# Substitutions in a nanobody against an archaeal transcriptional regulator

The target is a transcriptional regulator from a Candidatus Bathyarchaeota archaeon.

Target sequence: METGRRDFNVKLTVRRNGLEIVVEAPVEKLLSELDSLAELFSKAVEKFSVKAQTAAGMVEEAEYPSIKPSRSTTGNLQALFSTAWGQTPRSLSEVSKALEVNGVPDSPSNVTVYLKRLVAKGFLRRILKEGKYYYYRIPEESG

Starting nanobody (both chains numbered sequentially): EVQLVESGGGVVQPGGSLRLSCVASRIIFRLHDMAWYRQTPGNQRDWLATIEDDGDTAYADSVKGRFTVSRDNAKNTVYLQMNSLRPEDTALYYCRDLNEEYWGQGTLVTVSS

Computed backbone of the complex, before any changes:
Amino acid sequence: METGRRDFNVKLTVRRNGLEIVVEAPVEKLLSELDSLAELFSKAVEKFSVKAQTAAGMVEEAEYPSIKPSRSTTGNLQALFSTAWGQTPRSLSEVSKALEVNGVPDSPSNVTVYLKRLVAKGFLRRILKEGKYYYYRIPEESG
Amino acid sequence: EVQLVESGGGVVQPGGSLRLSCVASRIIFRLHDMAWYRQTPGNQRDWLATIEDDGDTAYADSVKGRFTVSRDNAKNTVYLQMNSLRPEDTALYYCRDLNEEYWGQGTLVTVSS
């Protein structure tokens, strides 16, 4: 005799880097296999997010946020990094592409100068990873 | 159309020193961050050192204290001074323009007795 009264199916949706992964299963099974599912999701995101986006072209555009254009590159960068997209560390090439997709391109040299200024002002943080700087913003959550 | 030309590679004995140069053209060099990497056959390029436009530097742990990156903006040149060289430093050395994400062609360093 089993006690499966808590075997209601739930829909777990994980969205990362423009990829959506949906799993429907009884909640008890999801909890018991959570580590395996996390590993599967990590592998799927790594394997499919770039290739699928490149192959489709349209998927690549969905990966970048839409911003309201500003007259200054500094304003456009602030808008980009105020979105959820900006909470993940972003390289210079990712930032430059995001500006380009939004119709407000600037040279990589200028973008670097403005990113460094925003770090100095405390708006952005940066991390050095294998010789490259990546930039991100952590929304204020303390209260 | 960044152009980066590395030079200064060669054969040196363990414990020896070399200075690599990388001359950049077709950019406003003083505004660019530059880096050095190296690569052995069959492996990924390993980052060694970065020098920012304002002269700030960072180094990989494997070369800290032995390698020094510097720049001369009047000559559009970034340097890598390599001291206390070991056989495991044998590699193809690349400079990289981090603003344009361009690589040079590489210069070979061989450390052997």

All structures and outcomes described here were computed rather than measured.

## E52→L

The binder's E52, in CDR2, formed salt bridges with target K116 and R126, and both hydrogen-bonded to and rested against target Y133. Leucine was expected to reduce affinity. The candidate could not be placed reliably, probably because a hydrocarbon side chain cannot pair with two positive charges.

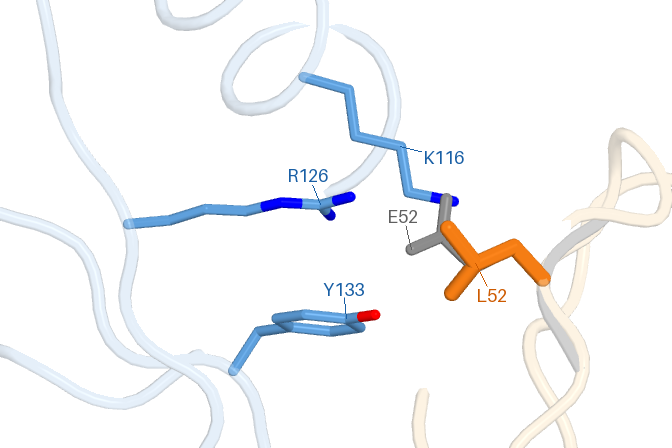
E52→L laid onto the earlier pose near target K116, R126 and Y133, with the old side chain gray, the new one orange and target residues blue. These views use one predicted model apiece and draw its polar contacts as dashes; the text goes by what most predictions agree on, which may be fewer bonds.

## T50→D

Binder T50, also in CDR2, hydrogen-bonded to the backbone of target G131. The calculation disfavored aspartate. Its binding mode was uncertain, but losing the hydroxyl may have cost that bond.

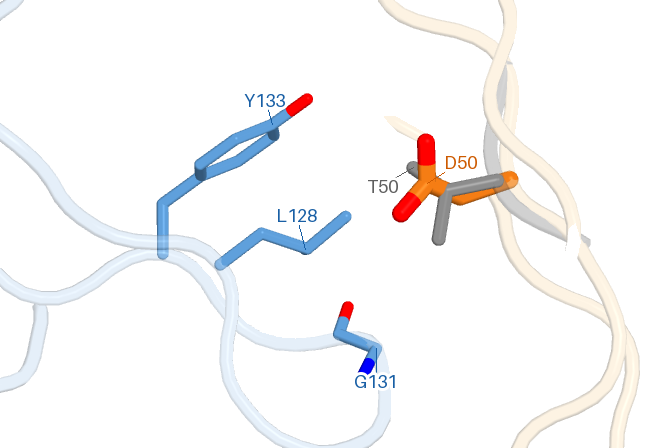
T50→D laid onto the earlier pose near target L128, G131 and Y133.

## A58→I

In the binder's CDR2, A58 only grazed target L128. With isoleucine, the candidate was expected to be a weaker binder. No dependable pose emerged; perhaps there was too little room for a branched side chain.

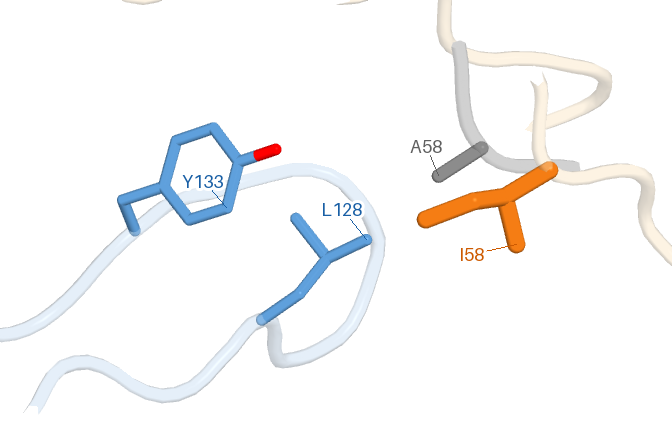
A58→I beside target L128 and Y133.

## E101→D

The binder's CDR3 residue E101 made a hydrogen bond to target S93 and a salt bridge with target K132. Shortening it to aspartate was expected to enhance affinity, and this candidate became the best design so far. D101 held no consistent contact with the target, so the contacts do not explain the gain.

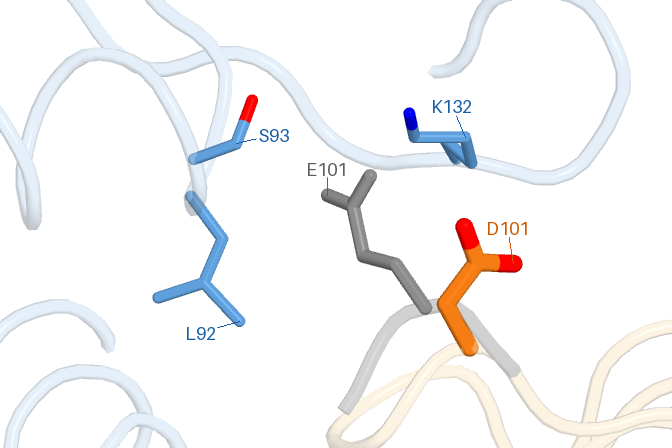
E101→D beside target L92, S93 and K132.

## T50→Y

Tyrosine replaced the binder threonine that bonded to the backbone of target G131. This candidate was strongly disfavored by the calculation and had no trustworthy pose. Together with the aspartate result, this suggests that the site suits a small, neutral hydrogen-bonding group.

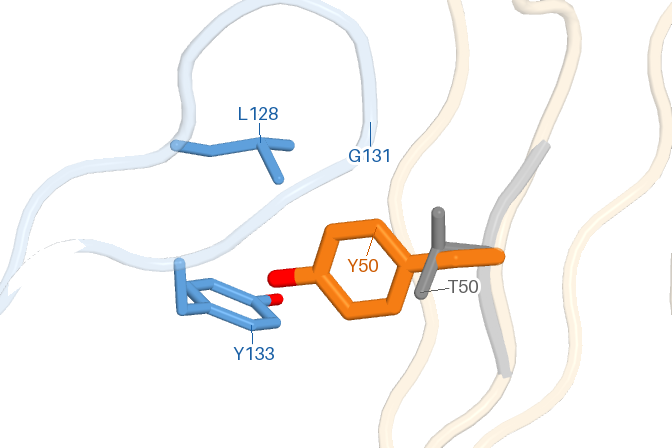
T50→Y laid onto the earlier pose near target L128, G131 and Y133.

## N99→W

Binder N99, in CDR3, hydrogen-bonded to target S109. Tryptophan was expected to reduce affinity sharply. The complex could not be modelled with confidence, possibly because the large ring did not fit where a compact amide had met the target's helix.

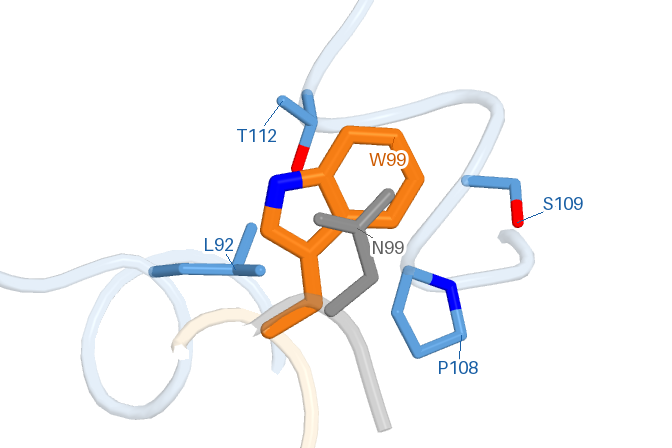
N99→W beside target L92, P108, S109 and T112.

## E52→D

Binder E52 reached target K116, R126 and Y133; aspartate offered the same charge on a shorter side chain. A weaker binder was expected. D52 kept the R126 salt bridge and the packing against Y133, which binder D33 now touched too, but lost the K116 bridge and the Y133 hydrogen bond. Reach evidently mattered as well as charge.

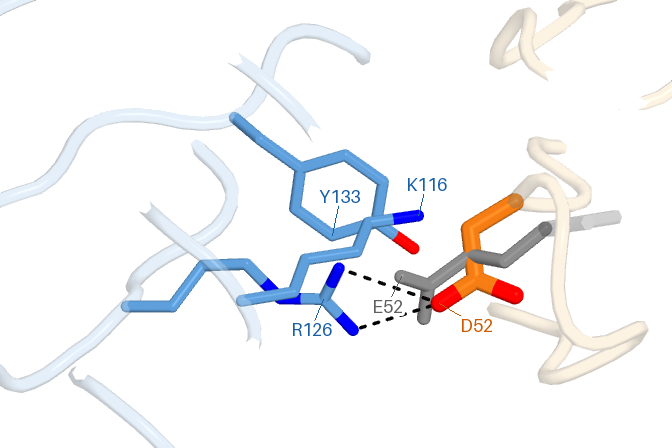
E52→D beside target K116, R126 and Y133.

## E52→L in the D101 background

Leucine again replaced the binder glutamate that engaged target K116, R126 and Y133, now in the design carrying D101. The expected loss of affinity was large. Once more the pose was unresolved, consistent with a need for the carboxylate.

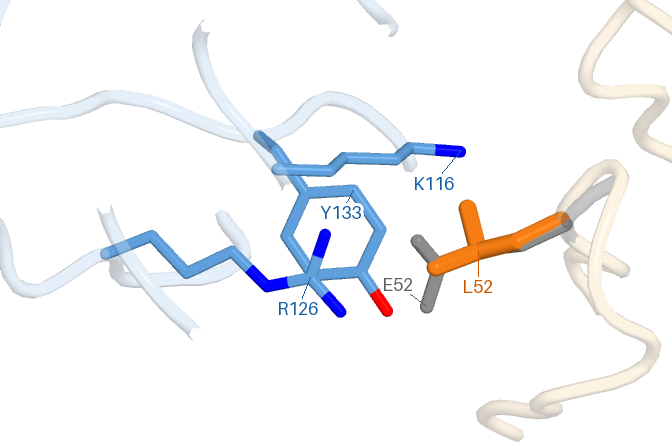
E52→L laid onto the earlier pose near target K116, R126 and Y133.

## R96→K

The binder's R96, in CDR3, lay close to target K132, a like charge. The calculation disfavored lysine here. K96 made only marginal contact with K132, and the contacts leave the loss unexplained. A nearby like charge did not, by itself, make a residue easy to improve.

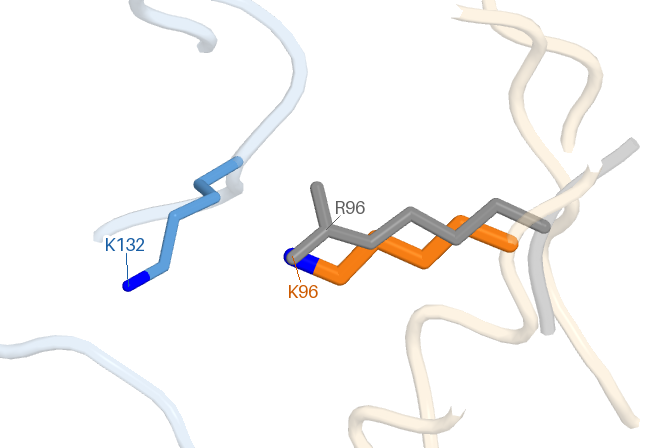
R96→K beside target K132.

## D33→Q

Binder D33, in CDR1, formed a salt bridge with target K116. Glutamine was expected to give a weaker binder. The pose shifted, and Q33 lay against target Y133 instead. That contact probably did not repay the lost charge pair.

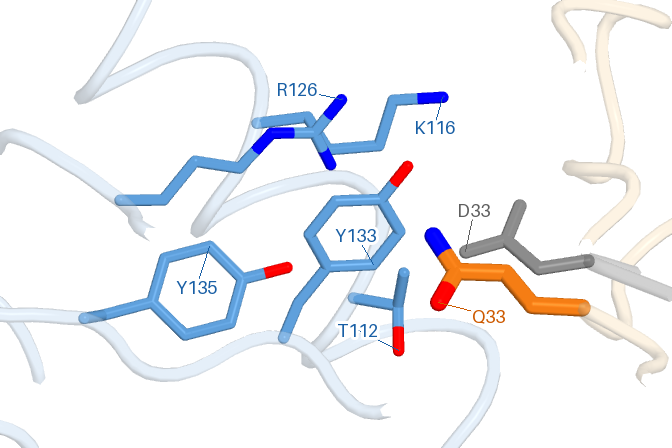
D33→Q beside target T112, K116, R126, Y133 and Y135.

## D53→V

Binder D53, in CDR2, also formed a salt bridge with target K116. Valine was expected to leave affinity about unchanged and was not kept. V53 had no lasting target contact, and the binder also lost D33's bridge to K116 and E52's hydrogen bond to target Y133. Binder D54 began pairing with K116, which may have compensated.

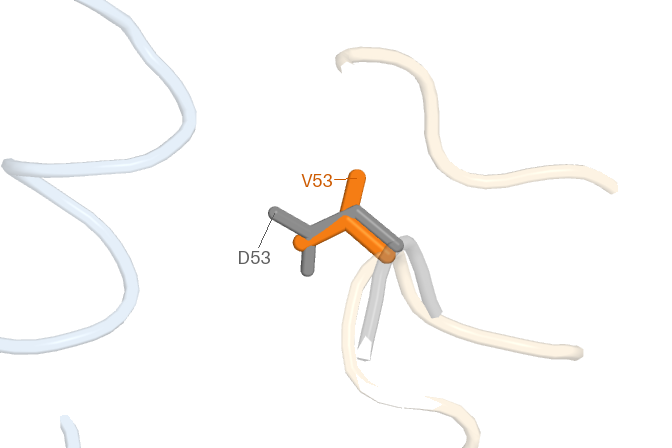
D53→V, with the old binder laid onto the new pose and no target residue close enough to be drawn.

## E100→Y

In the binder's CDR3, E100 merely brushed target S109. Tyrosine was favored by the calculation and joined D101 in the best design so far. Y100 stacked against target P108, while binder R96 gained packing with target K132. Aromatic rings sit well against proline, which probably made better use of this position.

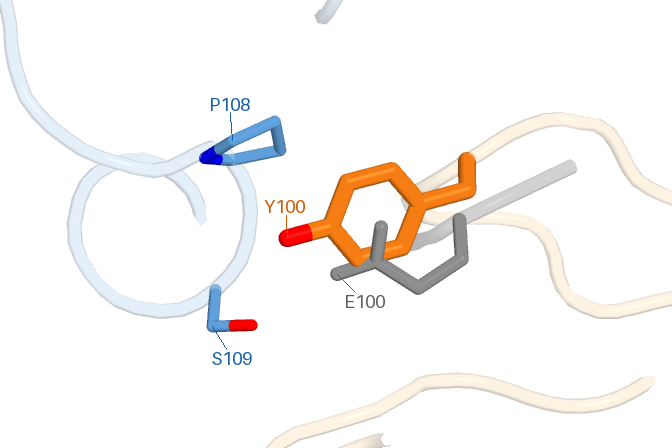
E100→Y beside target P108 and S109.

## E52→V

Valine took the place of binder E52, the partner of target K116, R126 and Y133. The candidate was expected to be a much weaker binder. As with leucine, its placement was uncertain, and the likely cause was again a nonpolar group facing two basic residues.

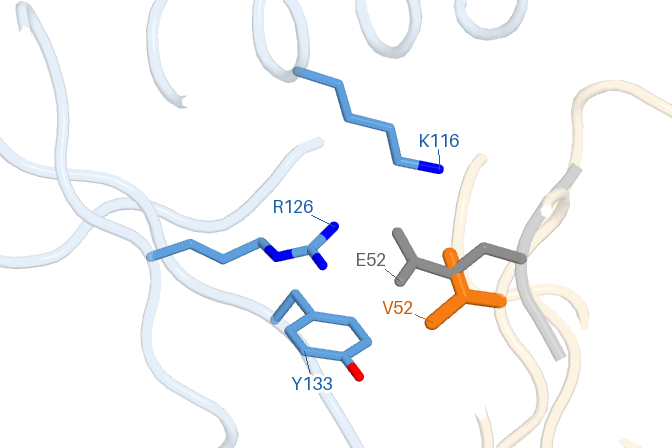
E52→V beside target K116, R126 and Y133.

## D53→N

Asparagine replaced binder D53, which was salt-bridged to target K116, with a neutral group of similar shape. This was expected to enhance affinity, and the best design so far now carried N53, Y100 and D101. N53 hydrogen-bonded to K116. Elsewhere, binder N99 gained a hydrogen bond to the backbone of target P108, and binder D101 a salt bridge with target K132. With binder D33 and E52 already pairing with K116, a third acid may have been surplus, while an amide kept a bond that valine could not make.

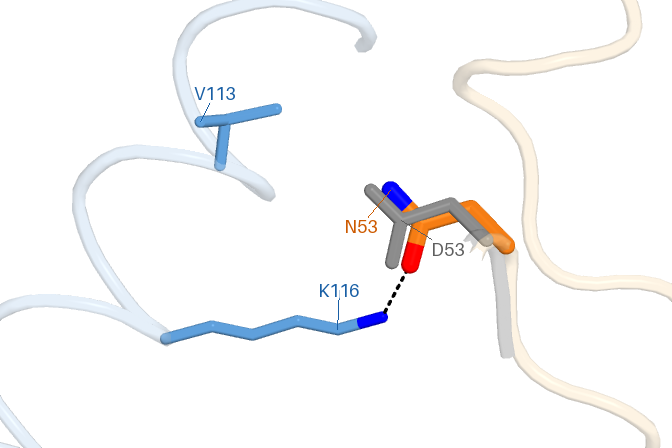
D53→N beside target V113 and K116.

## D33→Y

Tyrosine replaced binder D33, a salt-bridge partner of target K116. The calculation neither favored nor disfavored it, and D33 was retained. Y33 nestled against target T112 and Y133. Binder N53 lost its hydrogen bond to K116, but binder D54 and D56 formed salt bridges with that lysine. These replacements, absent with glutamine, may explain why tyrosine was tolerated.

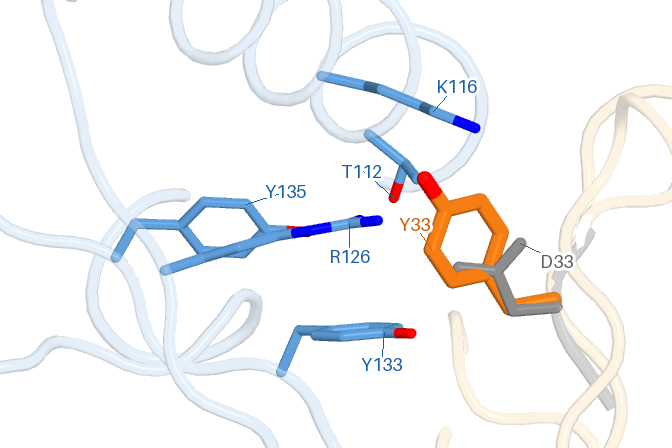
D33→Y beside target T112, K116, R126, Y133 and Y135.

## The final design and what the target wants

The best design overall carried D53→N/E100→Y/E101→D. It was expected to be a much stronger binder than the starting nanobody, and its interface was predicted with confidence.

Final sequence: EVQLVESGGGVVQPGGSLRLSCVASRIIFRLHDMAWYRQTPGNQRDWLATIENDGDTAYADSVKGRFTVSRDNAKNTVYLQMNSLRPEDTALYYCRDLNYDYWGQGTLVTVSS

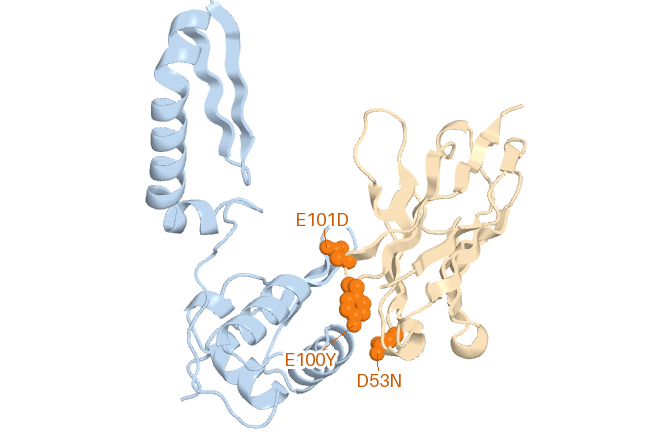
The final complex, with the target pale blue, the binder pale orange and the side chains that differ from the start as orange spheres.

The predictions favor glutamate at binder position 52, long enough to reach target K116, R126 and Y133 together. Around K116, they favor neutral asparagine at binder position 53 and aspartate at 33, although tyrosine at 33 did about as well when other acids took over the lysine.

Along the target's L128–G131 stretch, the calculation prefers small binder residues, T50 and A58. The binder's framework residues Y37 and W47 also contacted this stretch but were never varied. In CDR3, it favors a compact polar N99 by target P108 and T112, an aromatic Y100 against P108, and D101 and R96 near target K132.

The predictions argue against nonpolar or shorter side chains at binder position 52, charge or bulk at 50, bulk at 58 or 99, glutamine at 33 and lysine at 96.